The target is an anti-sigma factor antagonist from Verrucomicrobiota.

Target sequence: MQITKSEQGSWVVLTLVGKLDNTGAAELEAALLPLLTGGSVVLDFTEIEYVASSGFRALMVGLKQQTANQGRFVLAAMSEPVRRFFDIAGLGRVFKIVNTVQSVVDGGV

Starting minibinder sequence: MIPYDLVLKVSKKNRAEAFTRIINTFADEEEDDVDKLVNKYAIRIREILEKDPDKVVTVYVGLDGGKPVIRIEQ

This is the structural model for those sequences.
């Protein structure tokens, strides 16, 4: 999986390409670790094909840590199949899920 | 009799927490086996709770001969 870090306003944007499987989830956790400091983090799912159980675990770790630090943790731009499984699993209301990265930045960061 | 690592009372209120506990229980297991299993579980639980929104469903989670299993008791 490829991970690209950028900044838009006060948001750190992680752009994810590929699969959040065992390998991709480990890479995501490593990339997230220095960012889980109570700031604002958005993950761009535009190019995510699939989220495995390990991927869900990595995302839950990120959410838990940002919540503990009073930070923000947003998931953006999911494909319909990926979003549907979040909803089936009951996770659609646990995460803040938005249609675009731009929509979180528009709030005057 | 199969010993279970986790017994859950799953409802509409705790469905997300229950899913999270299940995937954490299987963190050391083969990902493909876990993914197939949890996908079937999530679909089935959603179906049950849509049909009967007030139901509390007993779910048994564990290993059978080292293989992940989930049993839904209706």
């Amino acid at each position: 999986m490829q991970i690209t870090k950028s900044e838009q306003g006060s948001w750190v944007v992680l752009t994810l390409v590929g699969k959040l499987d065992n390998t991709g989830a480990a890479e995501l956790e490593a990339a997230l670790l220095p960012l889980l400091t109570g700031g604002s983090v958005v993950l761009d799912f535009t190019e995510i094909e699939y989220v495995a159980s390990s991927g869900f675990r990595a995302l839950m770790v990120g959410l838990k840590q940002q919540t503990a630090n009073q930070g923000r943790f947003v998931l953006a731009a999911m494909s319909e199949p990926v979003r549907r499984f979040f909803d089936i699993a009951g996770l659609g209301r646990v995460f803040k899920i938005v249609n675009t990265v731009q929509s979180v930045v528009d709030g005057g960061v | 009799m199969i010993p279970y690592d986790l017994v859950l009372k799953v409802s509409k209120k705790n469905r997300a927490e229950a899913f999270t506990r299940i995937i954490n229980t299987f963190a050391d297991e083969e990902e493909d086996d876990v993914d197939k299993l949890v996908n079937k579980y999530a679909i089935r639980i959603r179906e049950i709770l849509e049909k009967d929104p007030d139901k509390v469903v007993t779910v048994y989670v564990g290993l059978d001969g080292g293989k992940p299993v989930i049993r839904i008791e209706q």

All structures and binding effects here are computed predictions, not experimental measurements.

Q: Do F19->L and R46->K improve predicted binding, or are they a liability?

A: They're a liability, so the starting design remains our baseline. In the binder's first helix, F19 rests against a hydrophobic patch of target residues F56, F85, A89 and L91, whereas leucine only grazes A89. In the second helix, K46 keeps arginine's contact with target I88. The missing aromatic ring is therefore the likelier problem.

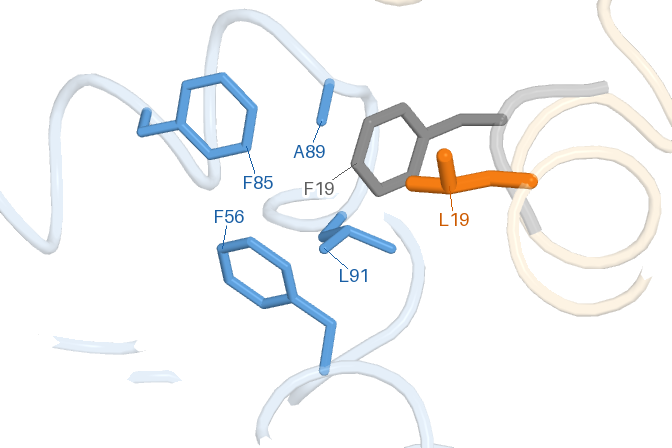
F19->L is shown near target F56, F85, A89 and L91, with the old side chain gray, the new one orange and target residues blue. These views use one predicted model apiece and draw its polar contacts as dashes; only those that persist from model to model count as bonds in the text.

Q: Is this binder improved by P3->N and N39->M?

A: It appears not; predicted binding hardly changes, and the baseline stays. Binder position 3 lies in a loop and makes no lasting target contact with either residue. In the second helix, N39 lies against target F85, while methionine only brushes I88. The greasier side chain apparently finds little to grip.

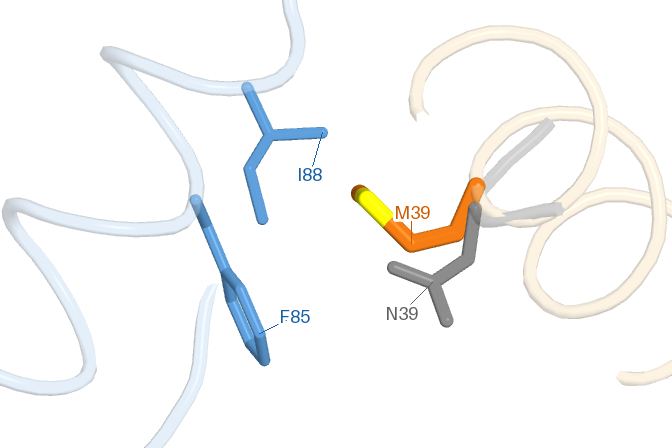
N39->M is shown with target F85 and I88.

Q: Do T20->M and A27->K reduce the binder's predicted affinity for the target?

A: No, they raise it, and both enter the baseline. In the first helix, T20 reaches only target M60, but methionine also reaches F56, R57 and L91. Its long, flexible side chain plausibly covers more of this largely hydrophobic surface, although binder I23 gives up target F56. Loop residue 27 touches target R57 before and after. The contacts point to M20, but the pairing leaves the credit uncertain.

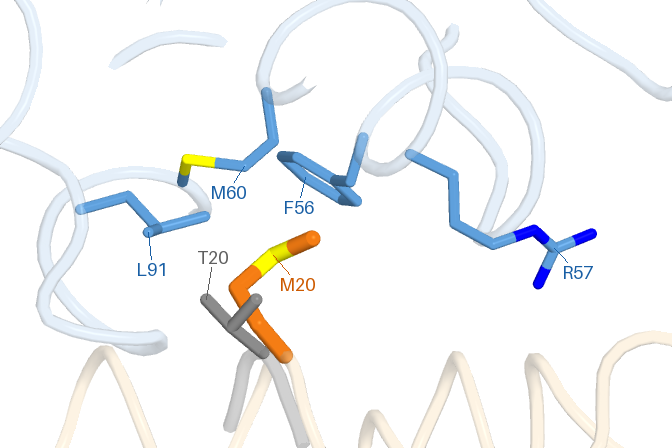
T20->M is shown with target F56, R57, M60 and L91.

Q: Do A16->V and I23->M cost us anything in modelled binding?

A: Yes, a great deal, and neither is kept. Both sit in the first helix. Valine adds target V94 to alanine's contact with G90, while M23 trades the packing and backbone hydrogen bond with target R57 for contact with F56. Binder F19 also loses target F56 and F85, suggesting that the new side chains disturb how the helix sits.

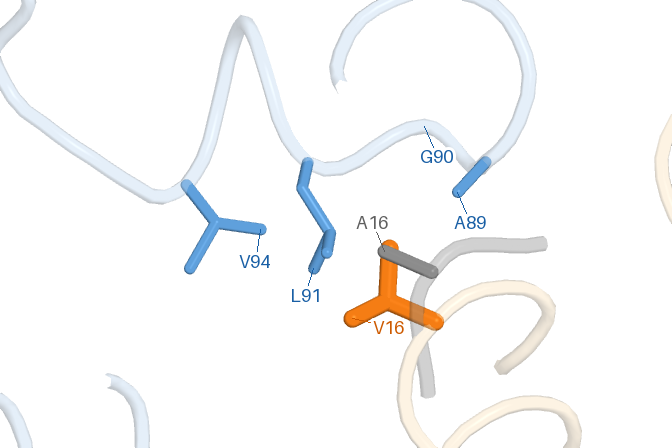
A16->V is shown with target A89, G90, L91 and V94.

Q: Does predicted binding survive M20->L and I43->F intact?

A: Yes, essentially intact, though the baseline stays as it is. L20 keeps target M60 and L91 but loses F56 and R57. In the second helix, F43 adds target F85 to isoleucine's contact with I88. The two substitutions may offset each other, or each may simply be tolerated.

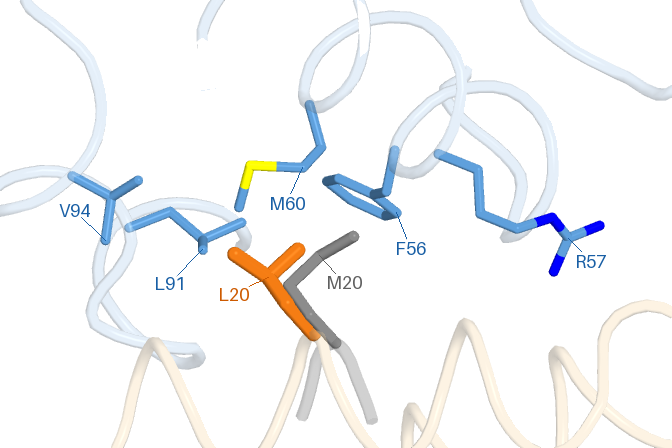
M20->L is shown with target F56, R57, M60, L91 and V94.

Q: Are M20->Q and I43->L expected to improve binding, or are they a liability?

A: They're a liability, and both are dropped. Glutamine retains only target M60 from methionine's contacts, while L43 still meets target I88. Binder A16 also loses target G90. Glutamine is about as long as methionine, so its polar amide is probably a poorer match for this hydrophobic surface.

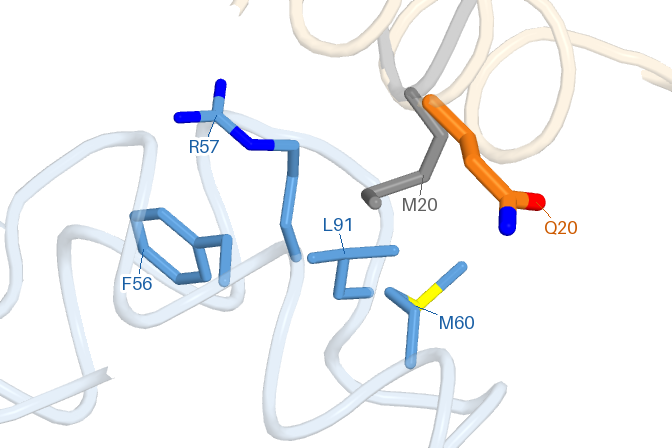
M20->Q is shown with target F56, R57, M60 and L91.

Q: Is this binder improved by A16->K and V34->L?

A: It appears not; predicted binding worsens sharply, and the baseline holds. Beforehand, A16 sits against target G90, and V34 in the second helix just grazes target S53. The variant cannot be placed reliably on the target, so there are no new contacts to interpret. Crowding by the long lysine is possible, but only a guess.

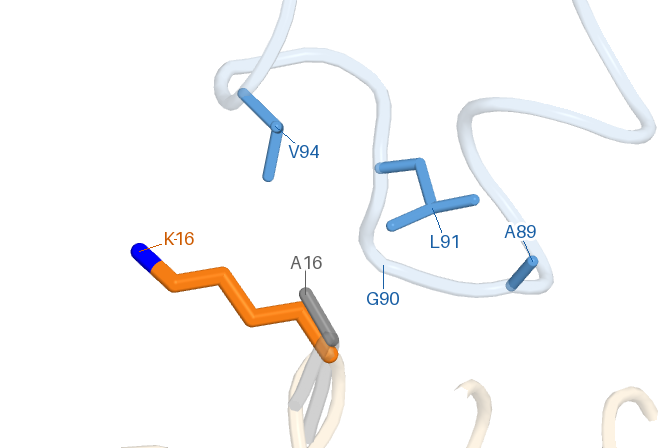
A16->K is shown with target A89, G90, L91 and V94.

Q: Do F19->L and R46->E reduce the binder's computed affinity?

A: Yes, they reduce it, so neither carries forward. L19 touches target A89 but abandons F56, F85 and L91. E46 still meets target I88 despite the charge reversal, though binder A42 and I43 lose that residue. Once again, leucine seems unable to span the patch that phenylalanine covers.

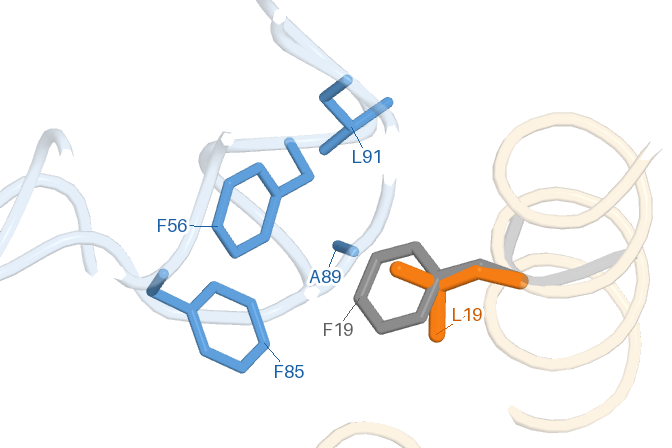
F19->L is shown with target F56, F85, A89 and L91.

Q: Do A16->V and V34->S cost us anything in binding to the target?

A: Yes, some predicted binding is lost, and we keep the baseline. Serine gives up V34's faint contact with target S53. V16 again reaches target G90 and V94, but binder R15 loses its hydrogen bond to the backbone of target I88, and binder M20 loses target F56 and L91. The branched valine may prop the helix away from the surface, gaining a contact at its neighbours' expense.

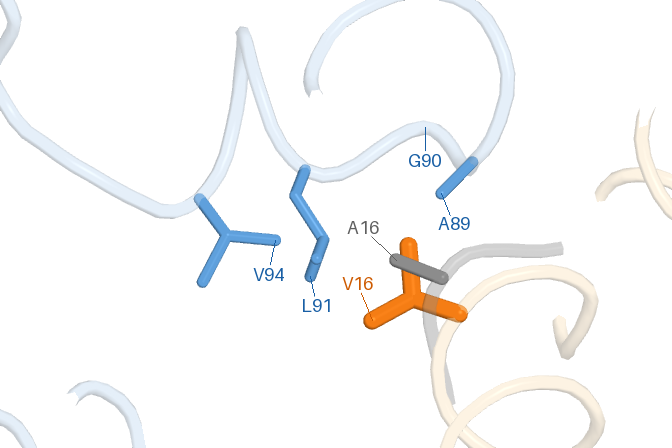
A16->V is shown with target A89, G90, L91 and V94.

Q: Does modelled binding survive E31->H and D35->H intact?

A: No, it weakens greatly, and both second-helix acids stay. Binder E31 hydrogen-bonds to target S54 and to the backbones of N22 and S54, whereas H31 only skims N22. H35 preserves aspartate's hydrogen bonds to target S53 but exchanges the one to Y50 for one to N22. A carboxylate can accept several hydrogen bonds at once, which probably suits this polar site better than a histidine ring.

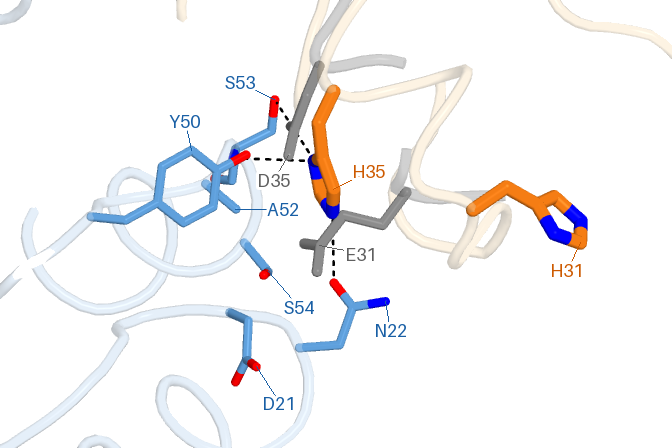
E31->H and D35->H are shown with target D21, N22, Y50, A52, S53 and S54.

Q: Do K27->E and E31->N improve predicted binding, or are they a liability?

A: They're a liability, and are set aside. E27 stays against target R57, but the shorter, neutral N31 makes no stable contact, forfeiting the hydrogen bonds to target N22 and S54. Binder E30 steps in with a hydrogen bond to the backbone of target S54 and a salt bridge to R57, apparently without making up the difference.

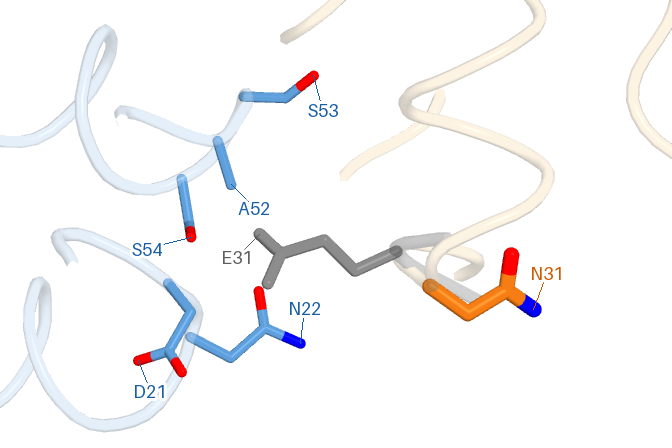
E31->N is shown with target D21, N22, A52, S53 and S54.

Q: Is this binder improved by I23->S and I43->M?

A: It appears not; computed binding is far weaker, so the baseline stands. S23 keeps the backbone hydrogen bond to target R57 but loses isoleucine's packing against S53 and R57. M43 still meets target I88, while binder E31 loses its bond to the backbone of target S54. Position 23 seems to need nonpolar bulk that serine cannot supply.

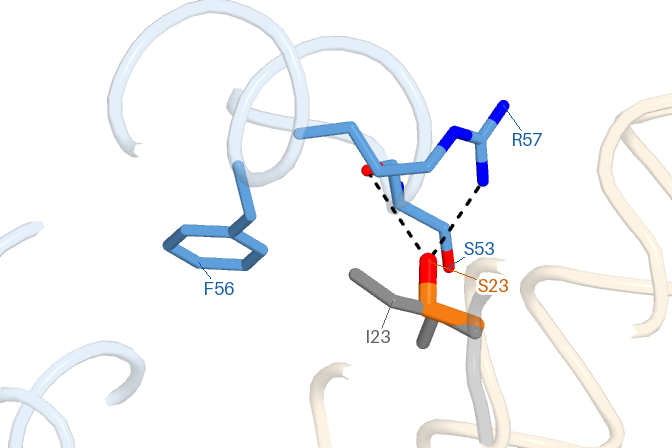
I23->S is shown with target S53, F56 and R57.

Q: Do F19->I and A42->R reduce the binder's predicted affinity?

A: Yes, severely, and both are discarded. In the baseline, F19 covers the target's hydrophobic patch and A42, in the second helix, sits against target I88. No reliable bound arrangement emerges for the variant, so contacts cannot explain the result. Losing the ring and putting a large, charged residue beside a nonpolar surface are both plausible causes.

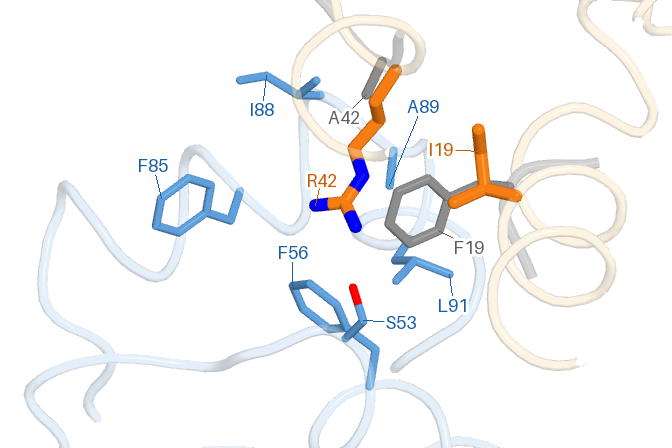
F19->I and A42->R are shown with target S53, F56, F85, I88, A89 and L91.

Q: Do M20->L and E31->H cost us anything in expected binding?

A: Yes, binding is predicted to fall, and the baseline is unchanged. L20 again keeps only target M60 and L91, while H31 has no lasting contact in place of glutamate's hydrogen bonds to target N22 and S54. Since L20 is tolerated alongside I43->F, suspicion falls mainly on the histidine.

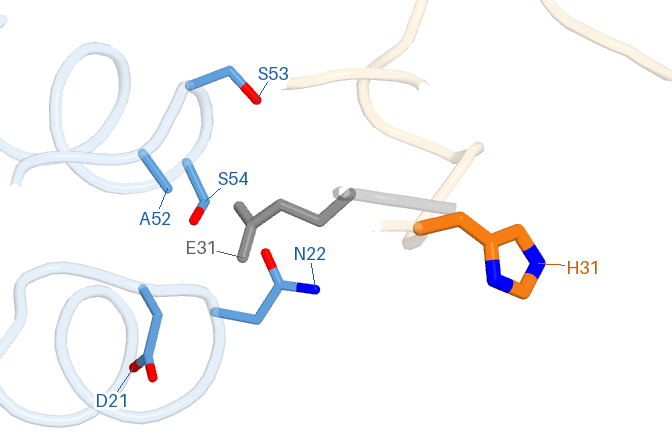
E31->H is shown with target D21, N22, A52, S53 and S54.

Q: Does predicted binding survive F19->L and N24->D intact?

A: No, it weakens sharply, and neither substitution stays. L19 again holds only target A89. Further along the first helix, N24 rests against target R57, but aspartate scarcely reaches it despite their opposite charges. Binder R15, A16 and M20 also lose contacts. The drop exceeds those of the earlier F19->L trials, hinting that D24 adds a penalty.

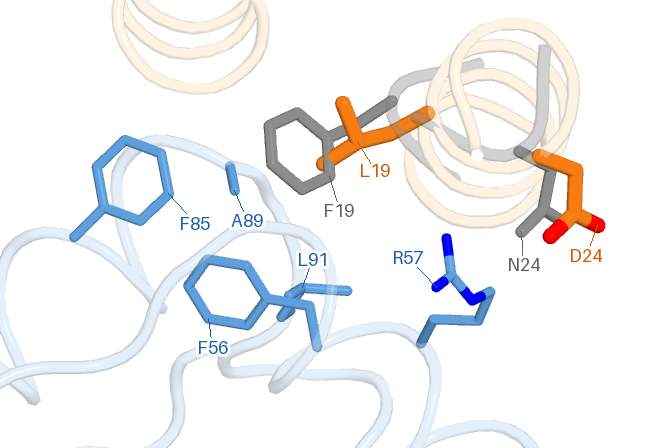
F19->L and N24->D are shown with target F56, R57, F85, A89 and L91.

Q: Do K12->E and A16->G improve modelled binding, or are they a liability?

A: They improve it, and both join the baseline. Binder loop residue K12 has no stable target contact, while glutamate lightly touches target R93, where opposite charges may help. Glycine replaces alanine's packing against target G90 with glancing contacts to A89, G90, L91 and V94. Removing the methyl group may let the helix settle closer, consistent with the poor showing of variants carrying valine or lysine here. Binder E31 also gains a hydrogen bond to target S53, though some packing is lost elsewhere. Neither substitution can be credited alone.

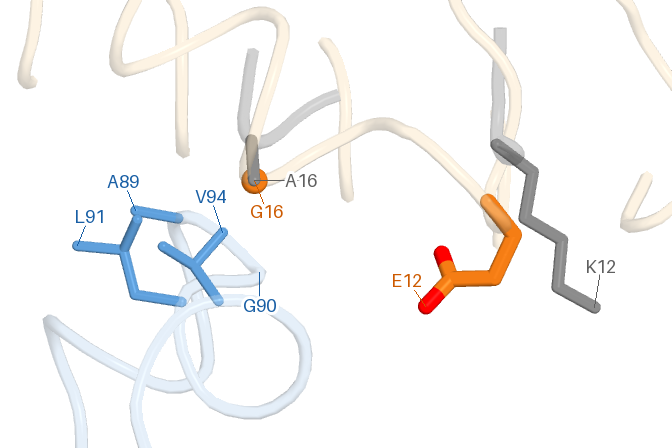
K12->E and A16->G are shown with target A89, G90, L91 and V94.

Q: Is this binder improved by R15->F and M20->L?

A: It appears not; predicted binding worsens, and both are dropped. In the first helix, R15 hydrogen-bonds to the backbones of target D87 and I88. Phenylalanine lies against target A89 and G90, but its ring cannot make those bonds. L20 trades target F56 for F95. Binder R46 picks up bonds to the same two backbones, so the contacts only partly explain the decline.

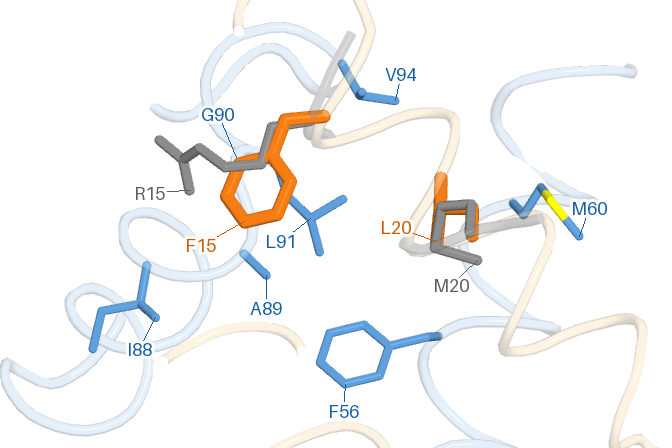
R15->F and M20->L are shown with target F56, M60, I88, A89, G90, L91 and V94.

The best design overall carries K12->E, A16->G, T20->M and A27->K. It is predicted to bind far better than the start, with a confidently modelled interface.

Final sequence: MIPYDLVLKVSEKNRGEAFMRIINTFKDEEEDDVDKLVNKYAIRIREILEKDPDKVVTVYVGLDGGKPVIRIEQ

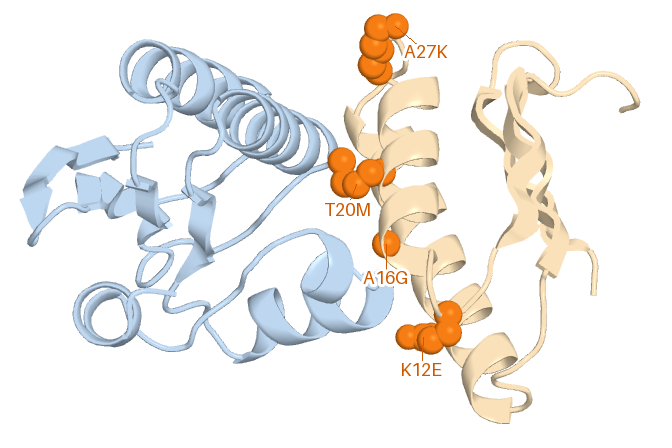
The final complex is shown with the target pale blue, the binder pale orange and side chains that differ from the start as orange spheres.

The predictions favor a binder that combines a hydrophobic centre with polar anchors, although paired substitutions make each position's role an inference. In the binder's first helix, they favor aromatic F19 over target F56, F85, A89 and L91, a sizeable nonpolar residue such as M20 against target M60 and L91, and I23 against target S53 and R57. Binder position 16 fares best when tiny, and R15 supplies hydrogen bonds to the target backbone at D87 and I88.

In the second helix, they favor the carboxylates of E31 and D35, which bond to target N22, Y50, S53 and S54. Binder positions 39 and 43 appear more forgiving, and E12 may benefit from nearby target R93.

The changes to avoid in the binder, by these predictions, are aliphatic replacements for F19, added bulk at 16, polar residues at 20 or 23, and loss of the acid at 31. A new contact is also a poor bargain when it unseats the neighbouring ones.